Side-chain changes in a minibinder for dethiobiotin synthetase

The target is dethiobiotin synthetase from Cyanophyceae: MDIKTARDVVMTQADLTVSDSFLTRLRQHQPPVPGQMTSLLLALKTLTADLKAAKQLELTLVYALHQLAYESRQFYEQGKRARVEWPPLLDADIERIAIAIAQIFKGDA

The starting design is a 74-residue minibinder: NNNRPITDGELKKILGYFKKMFSLADLEEQERTLHYMDFWYRANRHRLSPRKQKRYEAVLQQLKEAYERRKAAQ

Predicted complex (target, then binder):
């Protein structure tokens, strides 16, 4: 995956104004579409590699990454309390998103 | 989950997306995608005509076989 595509995936999947984005679906108590998690994790891995030595990040990207790491867990837990049947792997995959984002912020530490 | 029938156009787009993401995935992500596809089918098969069900099942089987071949070649 090229870096421009990876950034676009992150920005789109974090965008609550986009119907069927990853976060929009979770907020509406709908599971991610198959492949959506793979796309997102691949994009985060691509960004981690590209931004490894970066000293600065664009604030719009930082906001999208925060939304993916924080709001995905919040929406998942809200749905769980509302008895939404989530895909069995979703809990672990949301944690994988958070870990990947932490790696982006950590950089070459 | 809603009960609205899924059209041919919608199914084509959904399966096209699954195939595209599967082709980009490593082995672990291919396995995980197959699990999400199984979940999606269980949740949505009632929205598919028998013909559309057969189409979904055929694609799922195709991807499962591709995954198993890749896994065996490791």
């Amino acid at each position: 995956m090229d870096i421009k595509t990876a950034r676009d995936v992150v920005m789109t999947q974090a965008d609550l104004t986009v119907s069927d984005s990853f976060l929009t679906r979770l907020r509406q108590h709908q599971p991610p579409v198959p492949g959506q998690m793979t796309s997102l994790l691949l994009a985060l891995k691509t960004l981690t590699a590209d931004l490894k030595a970066a000293k600065q990040l664009e604030l719009t990207l930082v906001y999208a990454l925060h939304q993916l790491a924080y709001e995905s867990r919040q929406f998942y837990e809200q749905g769980k309390r509302a008895r939404v049947e989530w895909p069995p792997l979703l809990d672990a995959d949301i944690e994988r998103i958070a870990i990947a984002i932490a790696q982006i912020f950590k950089g070459d530490a | 989950n809603n009960n609205r029938p899924i059209t041919d156009g919608e199914l084509k787009k959904i399966l096209g997306y699954f195939k595209k993401m599967f082709s980009l995935a490593d082995l672990e992500e291919q396995e995980r995608t197959l699990h999400y596809m199984d979940f999606w089918y269980r949740a949505n098969r009632h929205r598919l005509s028998p013909r559309k069900q057969k189409r979904y099942e055929a694609v799922l089987q195709q991807l499962k076989e591709a995954y198993e071949r890749r896994k065996a070649a490791q």

The site spans two stretches of the target. In one, a proline-rich loop from Q30 to G35 leads into a helix bearing Q36, T38 and S39. In the other, a loop from E85 to P88 leads into a helix bearing L89, D93 and R96. The binder meets them mainly with its first two helices.

All structures and binding effects here are computed predictions, with no experimental measurements behind them. Each variant is compared with the parent, the best design up to that point.

Problem. What does A43K, in helix 2, do to the binder's affinity for the target?

Solution. It raises the predicted affinity. Alanine has no lasting contact with the target, while lysine reaches the target's E85 and forms a salt bridge. Either the charge or the longer side chain could be responsible. A43K is carried forward.

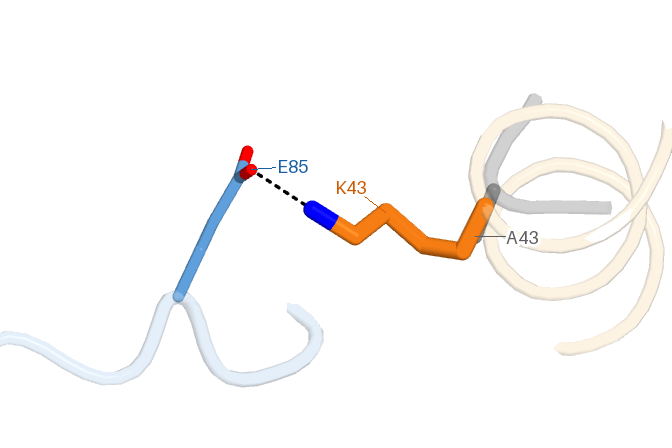
A43K beside the target's E85, with the old side chain in gray, the new one in orange and target residues in blue. These views use one predicted model apiece and draw its polar contacts as dashes; only those that persist from model to model count as bonds in the text.

Problem. Is Y17N, in helix 1, likely to harm binding?

Solution. Yes, it is predicted to be harmful. Tyrosine lies against the target's V33, G35 and Q36 and hydrogen-bonds to the G35 backbone. Asparagine keeps none of this, probably because it is too short and lacks a broad ring. The parent stays.

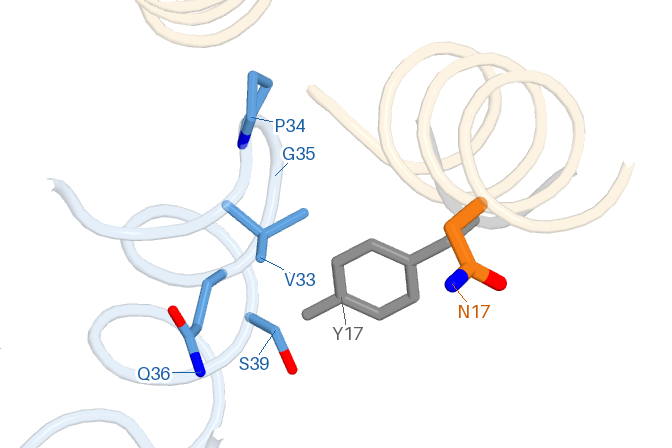
Y17N with target residues V33 to Q36 and S39.

Problem. Would the Y36A variant be preferred over the parent for engaging the target?

Solution. No, the parent is predicted to bind far better. From helix 2, tyrosine spans both stretches of the site, touching the target's P32, P34, P87 and L89 and hydrogen-bonding to D93. Alanine retains only L89, and the binder sits differently, which suggests that the tyrosine anchors its orientation.

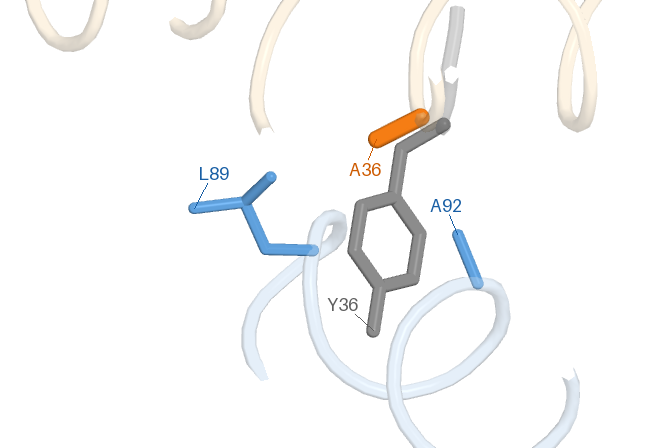
Y36A near the target's L89 and A92, with the old binder superimposed on the new pose.

Problem. What does A25G, in a binder loop, do to affinity?

Solution. It sharply lowers the predicted affinity. Alanine only grazes the target's T38, yet with glycine the binder cannot be placed reliably. So faint a contact does not explain the loss. Glycine's flexibility may unsettle the connection between the first two helices.

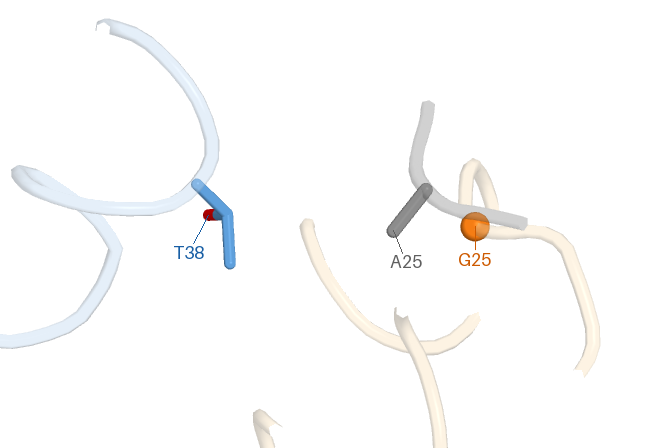
A25G beside the target's T38.

Problem. Is F18R, in helix 1, likely to be harmful?

Solution. Yes, the predicted harm is large. Phenylalanine rests on the target's V33 and P34. Arginine keeps P34 and hydrogen-bonds to its backbone, but loses V33. The binder's Y17 also loses V33 and trades its hydrogen bond to G35 for one to S39. A charged group is plausibly costly against this nonpolar patch.

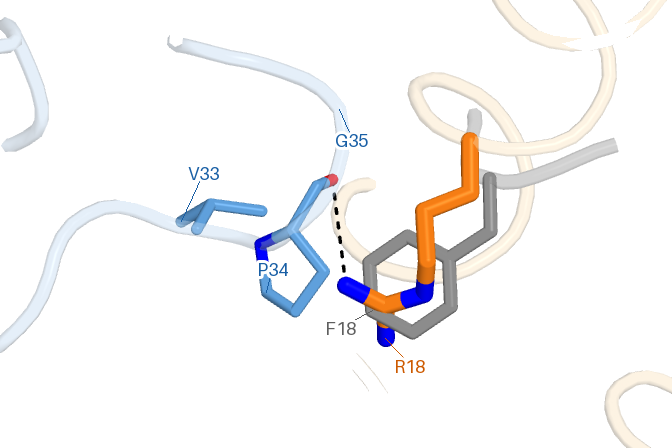
F18R with the target's V33, P34 and G35.

Problem. Would T33L, in helix 2, be preferred over the parent?

Solution. Yes, it is predicted to bind far better. Threonine hydrogen-bonds to the target's T38, whereas leucine leans on P34. The binder's M21 gains contact with T38, while its Y17 and Y36 let go of the target's Q36 and P32, respectively. The gain may come from nonpolar contact or from removing threonine, whose polar, beta-branched side chain is a poor helix former. T33L joins the parent.

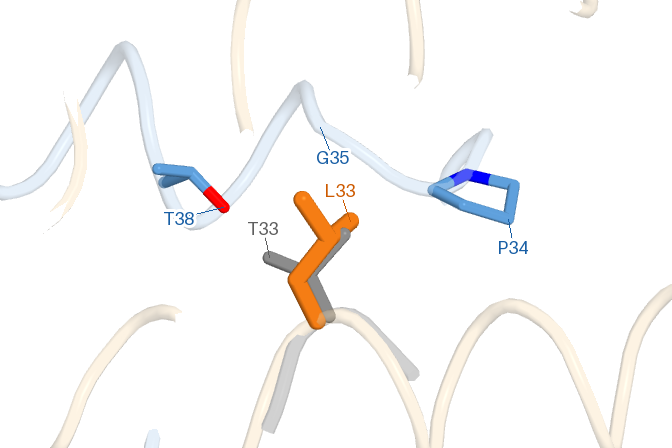
T33L among the target's P34, G35 and T38.

Problem. What does L33G+R42E, both in helix 2, do to affinity?

Solution. Nothing meaningful; predicted affinity holds steady. Glycine gives up leucine's contact with the target's P34 and merely brushes T38, and glutamate loses arginine's salt bridge to E85. Other contacts shift, including a new hydrogen bond from the binder's N2 to the target's Q30. Although the pairing clouds interpretation, T33L may owe more to removing threonine than to adding leucine. The parent keeps L33 and R42.

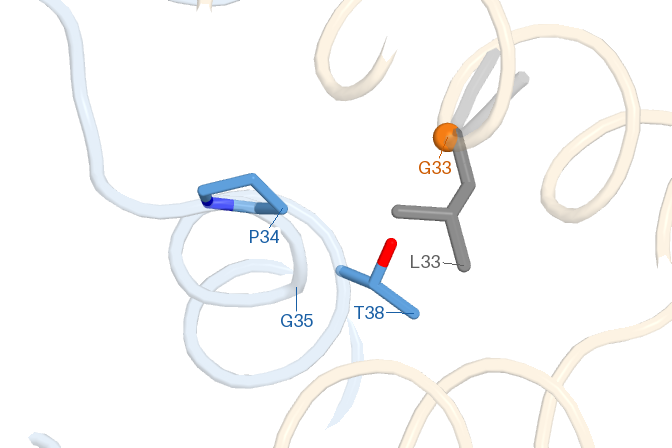
The L33G change with the target's P34, G35 and T38.

Problem. Is K43M likely to harm binding?

Solution. No, it is predicted to be neutral. Methionine loses the salt bridge and scarcely reaches the target's E85, while the binder's R32 gains contact with the target's R96. The advantage over alanine therefore seems not to require a positive charge. K43 stays.

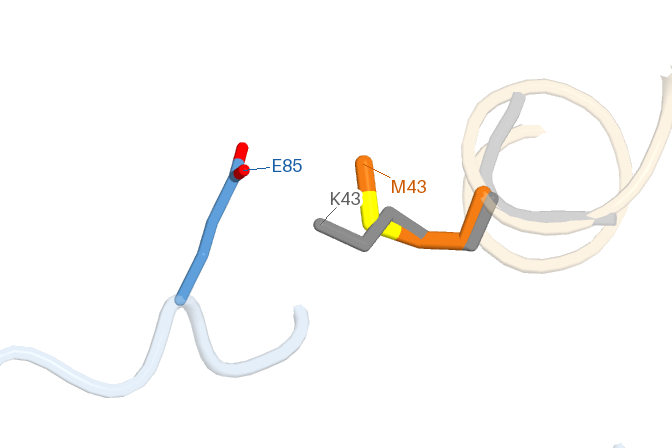
K43M next to the target's E85.

Problem. Would Y17F+F18A be preferred over the parent?

Solution. Yes, it binds better in the prediction. F17 lacks the hydroxyl that bonded to the target's G35 backbone, but lies along G35, Q36 and S39. A18 surrenders the target's V33 and most of the contact with P34, and the binder's Y36 shifts from P34 to P32. A smaller neighbor may let the ring at 17 settle better, though neither change can be credited alone. Both are carried forward.

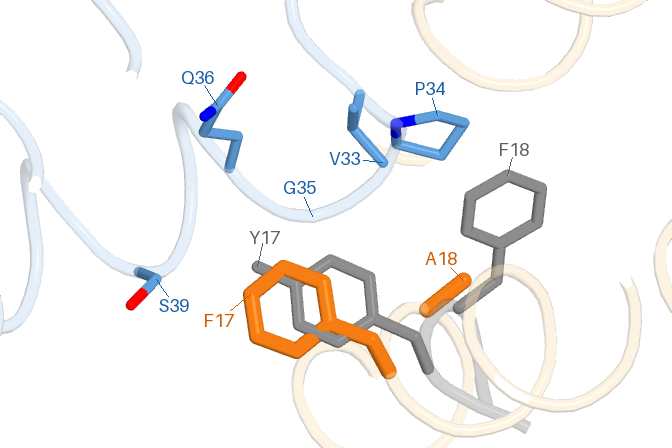
Y17F+F18A facing target residues V33 to Q36 and S39.

Problem. What does M21Q+R42N do to affinity?

Solution. Predicted affinity stays about level. In helix 1, glutamine covers the target's G35, T38 and S39 as methionine does, so similar length may suffice on this partly polar surface. N42 makes no lasting contact, and the binder's K43 moves to the target's P31, leaving both salt bridges to E85 broken. The parent stays.

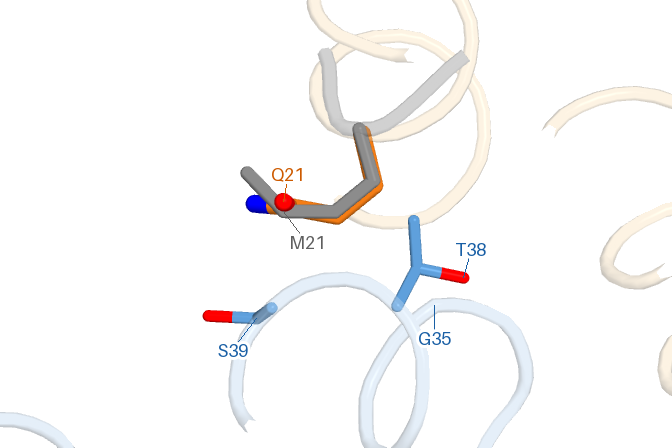
The M21Q change with the target's G35, T38 and S39.

Problem. Is F17H likely to be harmful?

Solution. No, it is expected to be neutral. Histidine loses the target's Q36 and S39 but stays against G35 and hydrogen-bonds to its backbone. Since asparagine fares poorly here, the useful feature seems to be a flat ring, which can lie close over a glycine. F17 is retained.

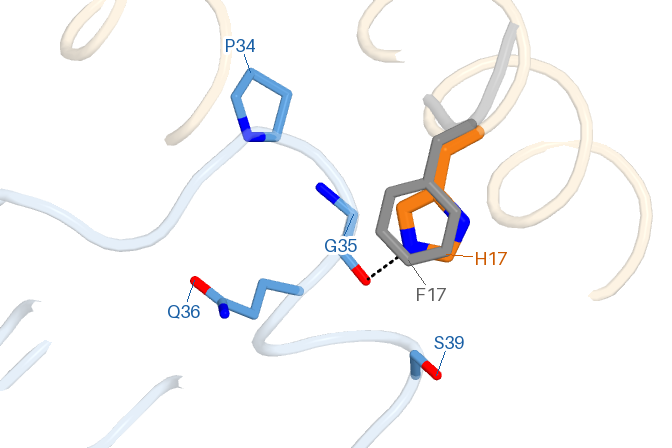
F17H with the target's P34, G35, Q36 and S39.

Problem. Would Y56I, in helix 3, be preferred over the parent?

Solution. No; neither is predicted to bind better. Tyrosine only skims the target's P34, and isoleucine has no persistent contact. The binder's I14 and A18 pick up P34 as its L33 moves to the target's G35. Position 56 appears peripheral.

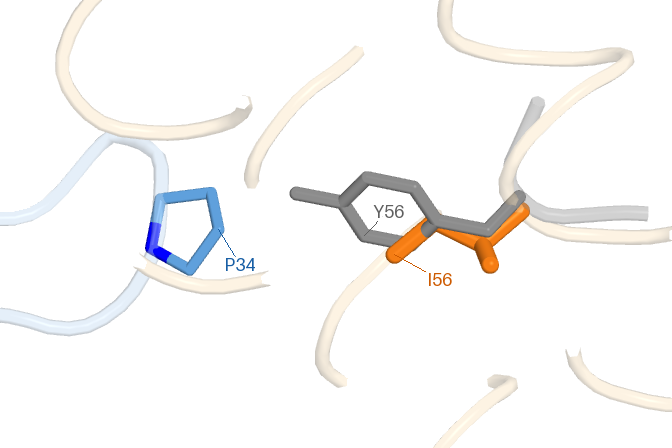
Y56I near the target's P34.

Problem. What does R42K do to affinity?

Solution. Nothing appreciable, according to the prediction. Lysine, like arginine, is long and positively charged, and it preserves the salt bridge to the target's E85. The parent keeps R42.

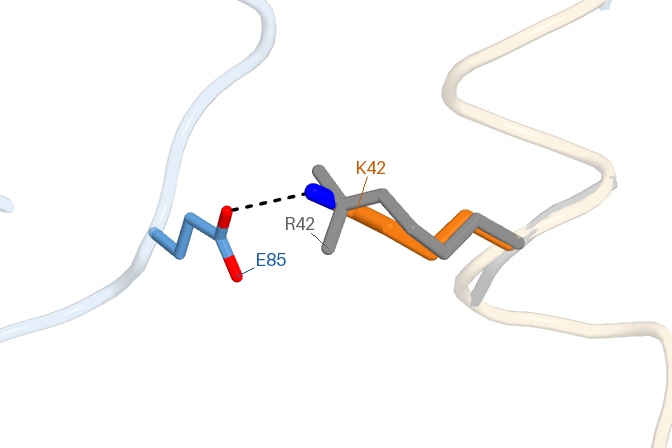
R42K beside the target's E85.

Problem. Is M37W+F39L, both in helix 2, likely to harm binding?

Solution. Yes, a large loss is predicted. The binder's F39 nestles among the target's P31, E85, W86, P87 and P88, of which leucine reaches only P87. Tryptophan at 37 touches the target's P34 as methionine does, though nearby contacts rearrange. Aromatic rings stack well on prolines, so losing F39 is a plausible cause, but crowding by tryptophan cannot be excluded.

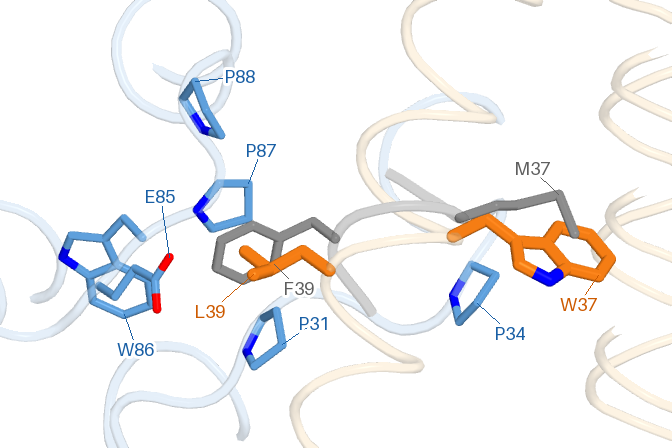
M37W+F39L with the target's P31, P34 and E85 to P88.

Problem. Would K43N be preferred over the parent?

Solution. No; their modelled binding is about equal. Asparagine hardly meets the target's E85, and the binder's R42 loses its salt bridge too. Again these ion pairs look dispensable, perhaps because water competes for the charges.

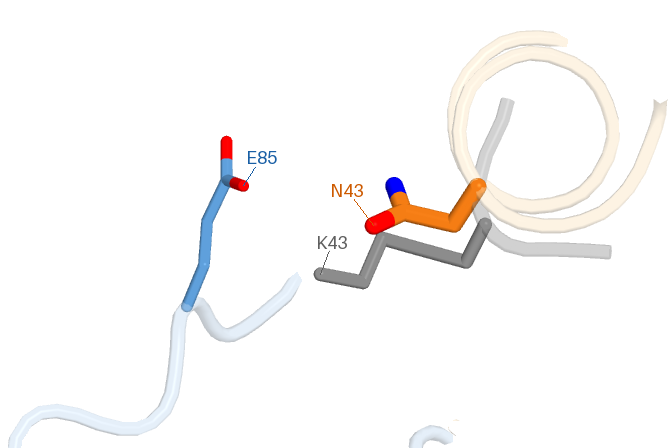
K43N next to the target's E85.

Problem. What does N2Y+K43Y do to affinity?

Solution. Computed affinity holds steady. In the binder's opening loop, Y2 keeps asparagine's contact with the target's Q30 but not its hydrogen bond. Y43 exchanges the E85 salt bridge for contact with the target's P31 and a hydrogen bond to the H29 backbone. Gains and losses may cancel, or all may be small. Neither change is kept.

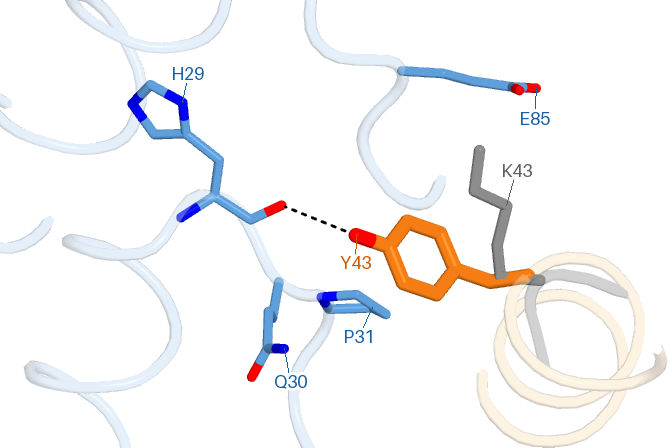
The K43Y change with the target's H29, Q30, P31 and E85.

Problem. Is I14K, in helix 1, likely to be harmful?

Solution. No, the prediction is neutral. Isoleucine lightly touches the target's P34, while lysine sits near the like-charged R25, and the binder's N2 loses its hydrogen bond to Q30. A flexible lysine at the rim may remain solvated enough to soften the repulsion. The parent stays.

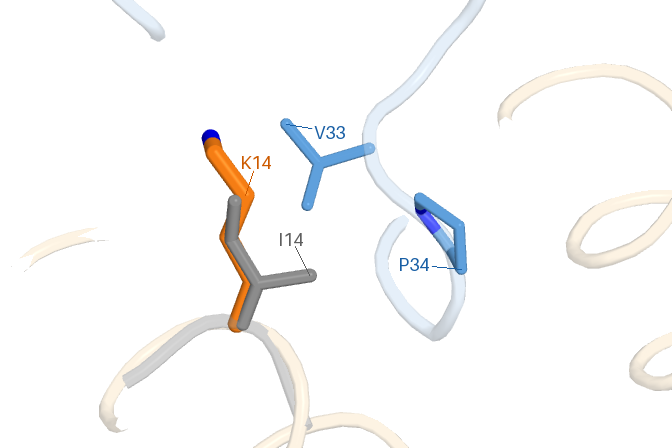
I14K with the target's V33 and P34.

Problem. Would R42M+K43E be preferred over the parent?

Solution. No; neither is expected to bind better. Both salt bridges to the target's E85 disappear, M42 finds no stable partner, and E43 brings a negative charge close to E85. That even this is tolerated suggests that charge matters little here.

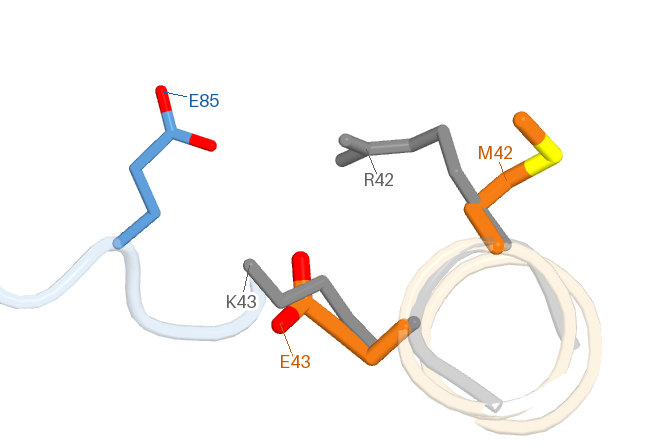
R42M+K43E beside the target's E85.

The best design overall is Y17F+F18A+T33L+A43K. It is predicted to bind far better than the starting design, and its interface is modelled with confidence.

Its sequence is: NNNRPITDGELKKILGFAKKMFSLADLEEQERLLHYMDFWYRKNRHRLSPRKQKRYEAVLQQLKEAYERRKAAQ

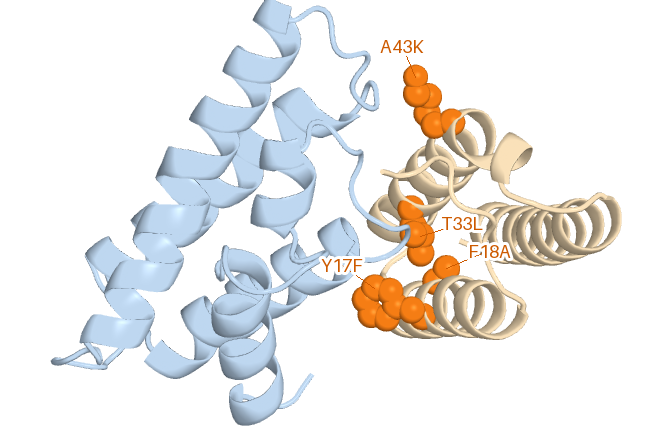
The final complex, with the target in pale blue, the binder in pale orange and side chains that differ from the start as orange spheres.

What does this target want from a binder? The predictions favor aromatic and nonpolar side chains over its proline-rich loops. In binder helix 2, the clearest case is Y36, which spans both loops and hydrogen-bonds to the target's D93. F39 is worth keeping together with the binder's M37, which joins W40 against the target's P34. At binder position 33, leucine is strongly favored over threonine, though glycine is tolerated alongside R42E.

In binder helix 1, the predictions favor a ring at 17 over the target's G35, with phenylalanine or histidine serving equally beside alanine at 18. Methionine or glutamine appears to suit 21. Back in helix 2, position 43 seems to prefer something larger than alanine, but neither it nor 42 needs to pair with the target's E85. The changes to avoid, by these predictions, are alanine at 36, asparagine at 17, arginine at 18, glycine at 25 and the M37W+F39L combination.